Researcher: The target is a Lactococcus MmcQ/YjbR family DNA-binding protein: MEKQELIDFCLSLGPTYVDYPFKKNDGSTDTTVVRHLKNKKIFALISERPKDKKDPLKEEVDLIIALKQKPELSEELRENFKAIEPAWHVNKTHWNDVYINSDMEDESIQKLISQSYELIRPKK

The starting binder is a nanobody: QVQLVESGGGLVQAGGSLRLSCGASGTGIRLLSPGWYRQASGKQRELVASIYLLDLTKYADSVKGRFTISRDNAKNTVYLQMNSLKPEDTAVYYCKARVERGSSKEDYWGQGTQVTVSS

The two are predicted to dock like this:
């Protein structure tokens, strides 16, 4: 699954939009966030991470989507999938980084995106 | 006194199919991360398939497209549909699950069921 396909899937779930809140010093951004339209809360963060931190001359990257999960699912995923790591930001409770094109199939990743979307859905 | 019991193993010709079942005994239990593992003679036990919350699945590369894991939560039962069987699928197949009862979570293994695929 490619980066644009991830974005398109996120946007297909309902009234949503993309935003680029994390700009670098040169005005560029590495992170695309997808938000609910009504409450403006982030339910997905899409970014690229260098594959080989020991070889900075390589430009190969991993495509990653950070998602919120129910705690029980989060524990299960971390134990059983290489694709799943705790999210980089420690202040986001029960968020995981999901590596695209690892040991998790695209259909499973889409289910995780849908759960994050629903967990953060505007209250009625 | 939770037990996992496999059934459905046997002898089958190459290209054939088998369906394995794993039932858990006991009341007030829930199966977490149930899965199938296999051990061929002289080899280490390997994951074949597992099913997680949201019905997320994981398969060994050697069985993708041929095997399907499923579950029935009301019956505390997990299934493995094995199609297009090959001689290299010959092994003892084991069910494994983490069993939750109240606040307790413990891993259990079944005794295994033999699957033999003849050429």
């Amino acid at each position: 699954m490619e980066k644009q396909e991830l974005i398109d899937f996120c946007l297909s779930l309902g009234p949503t939009y993309v935003d680029y809140p994390f700009k670098k010093n040169d005005g560029s951004t590495d992170t695309t966030v997808v938000r609910h339209l009504k409450n403006k809360k982030i339910f997905a963060l899409i970014s690229e991470r260098p594959k080989d931190k020991k070889d900075p001359l390589k430009e190969e990257v991993d495509l990653i989507i950070a998602l919120k999960q129910k705690p029980e699912l989060s524990e299960e995923l971390r134990e059983n999938f290489k694709a799943i790591e705790p999210a980089w930001h420690v202040n986001k409770t029960h968020w995981n980084d999901v590596y695209i094109n690892s040991d998790m199939e695209d259909e499973s990743i889409q289910k995780l995106i849908s759960q994050s979307y629903e967990l953060i859905r505007p209250k009625k | 006194q939770v037990q996992l019991v496999e059934s459905g193993g046997g002898l089958v010709q190459a290209g054939g199919s088998l369906r394995l079942s794993c039932g858990a005994s006991g009341t007030g239990i829930r199966l977490l991360s149930p899965g199938w593992y296999r051990q061929a003679s002289g080899k280490q036990r390997e994951l074949v398939a597992s099913i997680y919350l949201l019905d997320l699945t994981k398969y060994a590369d050697s069985v993708k497209g041929r095997f399907t894991i499923s579950r029935d939560n009301a019956k505390n039962t997990v299934y493995l549909q094995m199609n297009s069987l090959k001689p290299e699928d010959t092994a003892v197949y084991y069910c494994k699950a983490r069993v939750e009862r109240g606040s307790s979570k413990e891993d259990y293994w079944g005794q295994g069921t033999q699957v033999t695929v003849s050429s």

Where do they meet?

Modeller: On a largely helical patch of the target, where acidic E72, E76 and E79 lie beside hydrophobic L73, F81 and L112. Numbered sequentially along the nanobody, CDR2 supplies Y52, L53, L54, L56 and K58, CDR1 supplies R30 and S33, and CDR3 supplies R98 and E100. None of these binders has been made or tested, so structures and outcomes alike are predictions.

Researcher: Could Y52->F boost the binder's affinity?

Modeller: No, predicted binding stays level. Either ring rests against target E76, N80 and F81, so the hydroxyl seems dispensable in this parent.

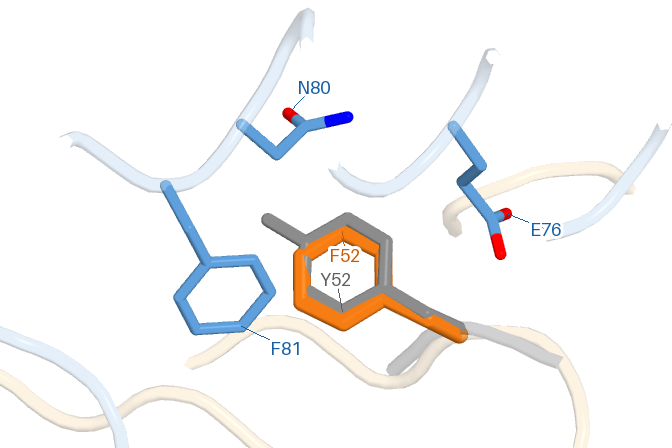
Y52->F beside target E76, N80 and F81, with the old side chain gray, the new one orange and target residues blue. Here and below, any dashes link polar atoms that lie close in one sampled model; some don't hold up in repeat predictions, and the text doesn't count them.

Researcher: I'm thinking about Y52->T. Worth it?

Modeller: Probably not; binding is predicted to fall sharply. Threonine keeps target E76 but loses N80 and F81. Binder S33 gains a hydrogen bond to target N80, and binder K105 a salt bridge to target E75, but these apparently cannot replace the ring.

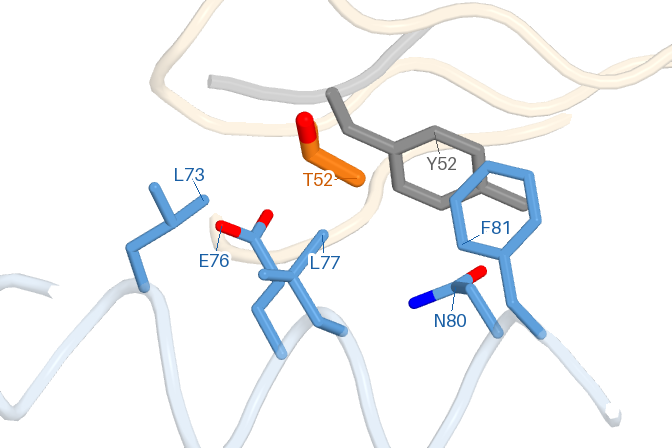
Y52->T with target E76, N80 and F81.

Researcher: Should I prioritize L54->E?

Modeller: No, modelled binding drops steeply. Leucine lies against target L73 and Q115, with a backbone hydrogen bond to K111, whereas glutamate only grazes target K70. The pose shifts and binder L53 loses its backbone hydrogen bond to target E76, suggesting that this partly nonpolar spot rejects a charge.

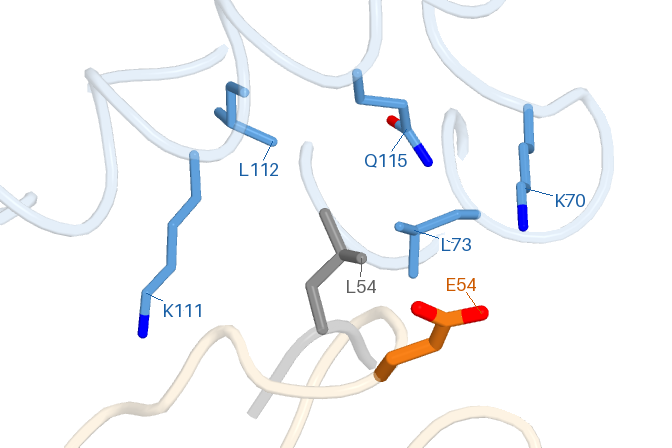
L54->E with target K70, L73, K111 and Q115.

Researcher: Could E100->L strengthen binding?

Modeller: No, it is expected to stay about the same. Leucine removes a negative charge near target E72 and just brushes that residue, while binder K105 gains a salt bridge to target E75. Both look helpful, so the contacts don't explain the flat result.

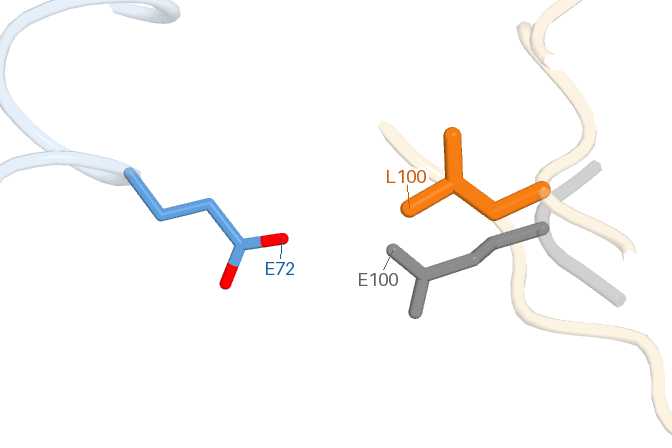
E100->L with target E72.

Researcher: Is R30->H worth a try?

Modeller: Probably not; weaker binding is predicted. Arginine forms a salt bridge with target E72, while histidine, shorter and mostly neutral, finds no lasting partner. Binder E100 no longer sits near that glutamate either, but this seems too little compensation.

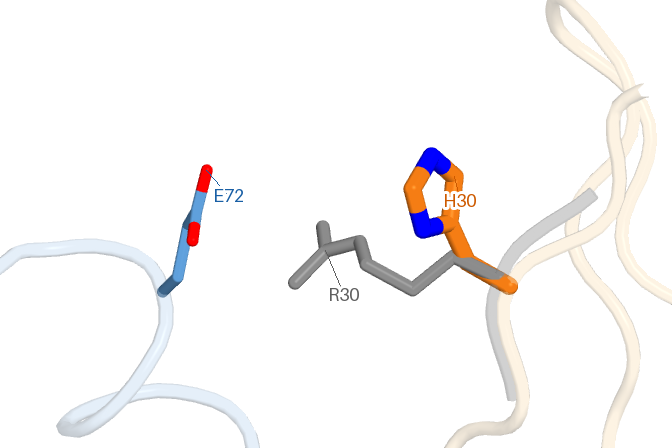
R30->H with target E72.

Researcher: Should Y52->Q be high on my list?

Modeller: No, predicted binding is far weaker. The mutant has no reliable placement on the target. Presumably a flexible amide cannot reproduce the ring's broad contact with target E76, N80 and F81.

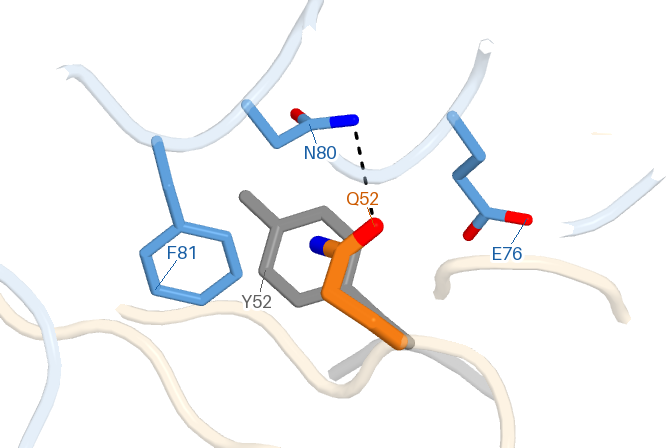
Y52->Q with target E76, N80 and F81.

Researcher: Could L54->A improve affinity?

Modeller: No, it is predicted to reduce it. Alanine only skims target L73, K111 and Q115, and the backbone hydrogen bond to K111 is gone. Being nonpolar seems insufficient without leucine's reach.

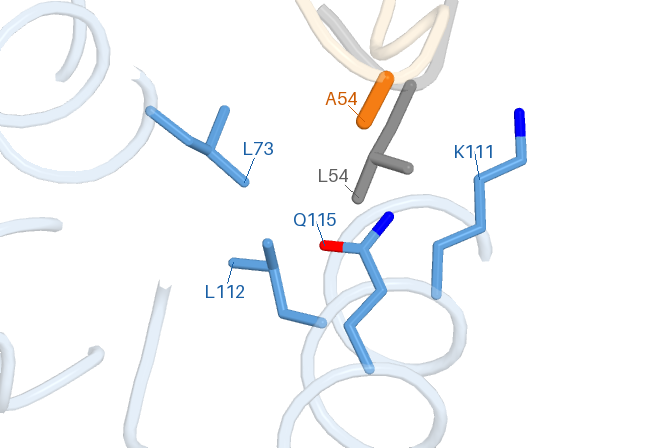
L54->A with target L73, K111 and Q115.

Researcher: What about Y52->K? Worth making?

Modeller: Probably not; a large loss of binding is expected. Lysine might seem a partner for target E76, but no dependable pose emerges. Losing the ring against target N80 and F81 probably outweighs any attraction.

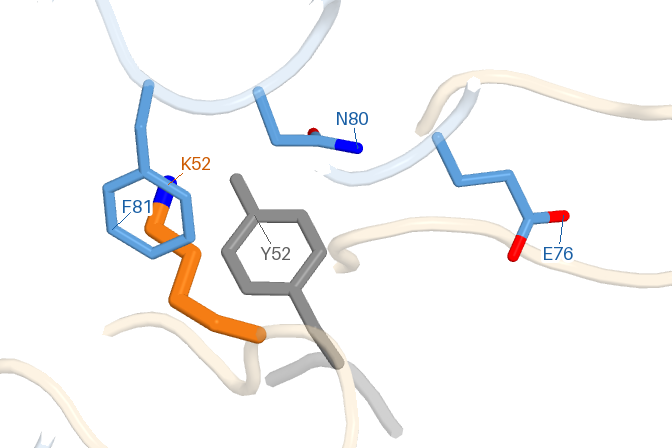
Y52->K with target E76, N80 and F81.

Researcher: Does L54->R deserve priority?

Modeller: No, computed binding falls a long way, and the mutant's position is uncertain. Arginine would bring a positive charge near target K111 and disturb the nonpolar contact with L73, either of which could hurt.

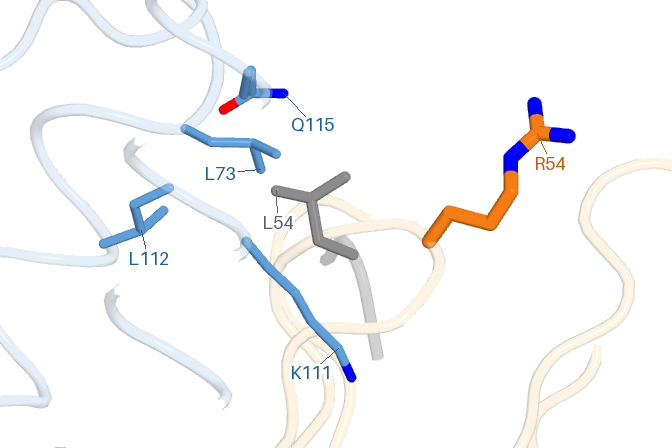
L54->R with target L73, K111 and Q115.

Researcher: Could L56->I tighten binding?

Modeller: Yes, predicted binding improves, and this mutant becomes the parent. Leucine touches target S108, K111 and L112. Isoleucine keeps S108 and L112 but trades K111 for L77 and F81. Branching closer to the backbone seems to fit the same bulk better into this hydrophobic pocket.

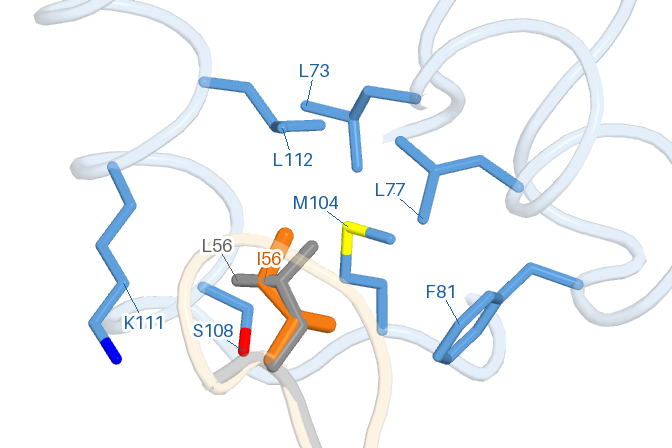
L56->I with target L77, F81, S108, K111 and L112.

Researcher: With I56 in the binder, is Y52->F worthwhile?

Modeller: Not for binding; no change is expected. Phenylalanine again preserves the contacts with target E76, N80 and F81, and the parent keeps its tyrosine.

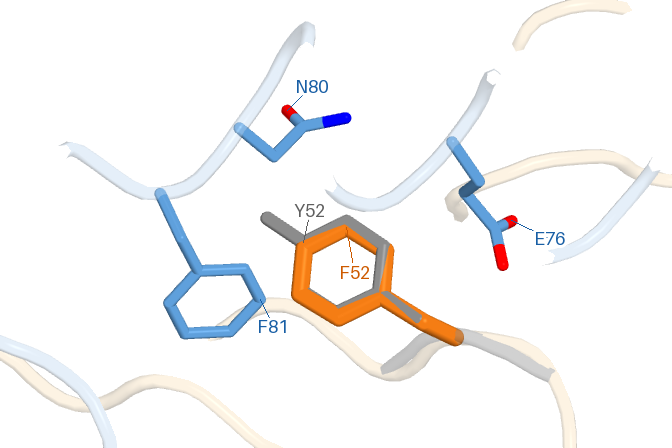
Y52->F with target E76, N80 and F81.

Researcher: Should I prioritize I56->E?

Modeller: No, predicted binding falls sharply, with no convincing pose. Isoleucine nestles among target L77, F81, S108 and L112, where a carboxylate would probably shed water without finding a compensating charge.

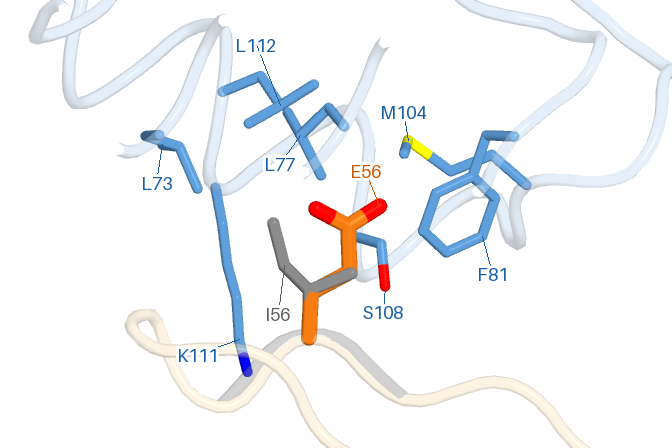
I56->E laid onto the parent's pose, with target L77, F81, S108 and L112.

Researcher: Could E100->I raise affinity?

Modeller: Yes, a gain is predicted, and the substitution joins L56->I in the parent. The like-charge pairing with target E72 disappears, and binder L32 now rests on target E76. Isoleucine itself makes no consistent target contact, so the benefit may be indirect. Charge relief alone is a doubtful explanation, since leucine also removes the charge without a gain, albeit in a different parent.

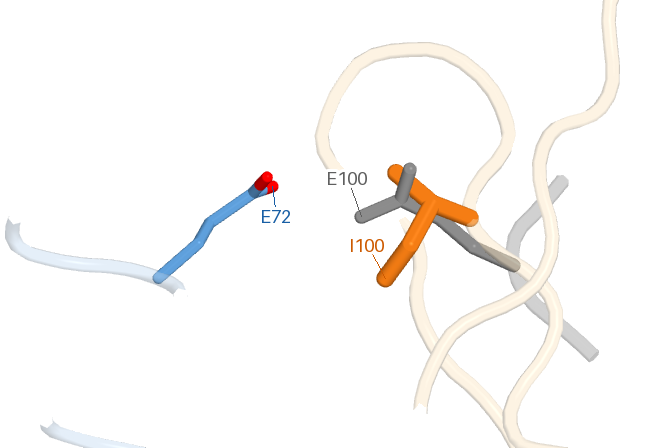
E100->I with target E72.

Researcher: I'm considering Y52->F on this parent. Worth it?

Modeller: Probably not; here binding is predicted to fall. The ring keeps target N80 and F81 but leaves E76, and binder S33 and L53 lose their backbone hydrogen bonds to that glutamate. Binder R98 gains a salt bridge to it, apparently not enough. The hydroxyl may help settle this region, though why it matters only in this parent is unclear.

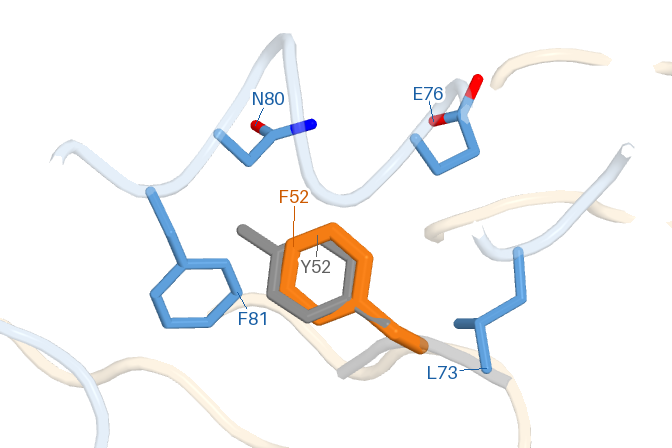
Y52->F with target L73, E76, N80 and F81.

Researcher: Should R98->N be a priority?

Modeller: No, modelled binding weakens. In this parent, arginine forms salt bridges with target E75 and E79. Asparagine holds no stable contact, probably because it lacks both the length and the charge.

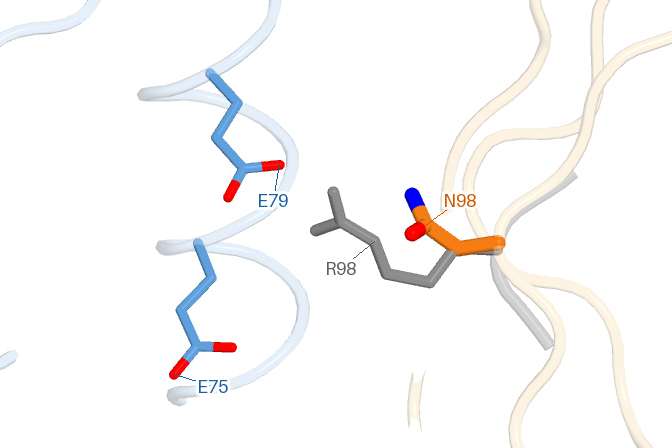
R98->N with target E75 and E79.

Researcher: Could Y52->D boost binding?

Modeller: No, a steep drop is predicted, and the binder finds no well-defined pose. Aspartate removes the ring that meets target N80 and F81 and would put a negative charge beside E76, plausibly a double penalty.

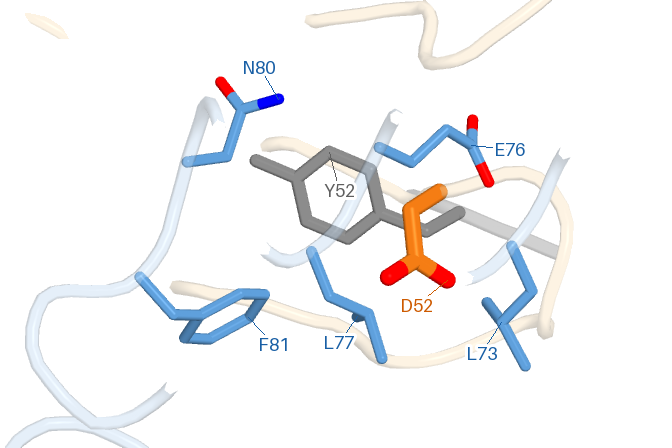
Y52->D laid onto the parent's pose, with target E76, N80 and F81.

Researcher: Which design comes out best overall?

Modeller: L56->I/E100->I, which has a confidently modelled interface and is predicted to bind far better than the start: QVQLVESGGGLVQAGGSLRLSCGASGTGIRLLSPGWYRQASGKQRELVASIYLLDITKYADSVKGRFTISRDNAKNTVYLQMNSLKPEDTAVYYCKARVIRGSSKEDYWGQGTQVTVSS

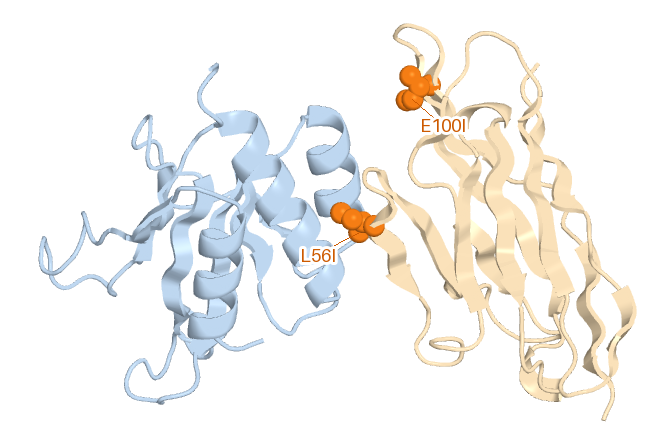
The final complex, target pale blue and binder pale orange, with the L56->I/E100->I side chains as orange spheres.

Researcher: So what does this target want from a binder?

Modeller: The predictions favor a closely fitted hydrophobic core in CDR2. Binder position 52 wants an aromatic ring against target E76, N80 and F81, with tyrosine safer than phenylalanine. Position 54 suits leucine, long enough to reach target L73 and Q115, and position 56 prefers isoleucine against target L77, F81 and L112. Binder S33 and L53 hydrogen-bond to target E76, and binder K58 pairs with target D103, though no substitution probes those three.

Around that core, the predictions favor arginines at binder positions 30 and 98, facing target E72, E75 and E79, and isoleucine over glutamate at binder position 100. They argue against charges at binder positions 52, 54 and 56, small or polar replacements for the ring, shortening binder L54, and giving up either arginine's salt bridges.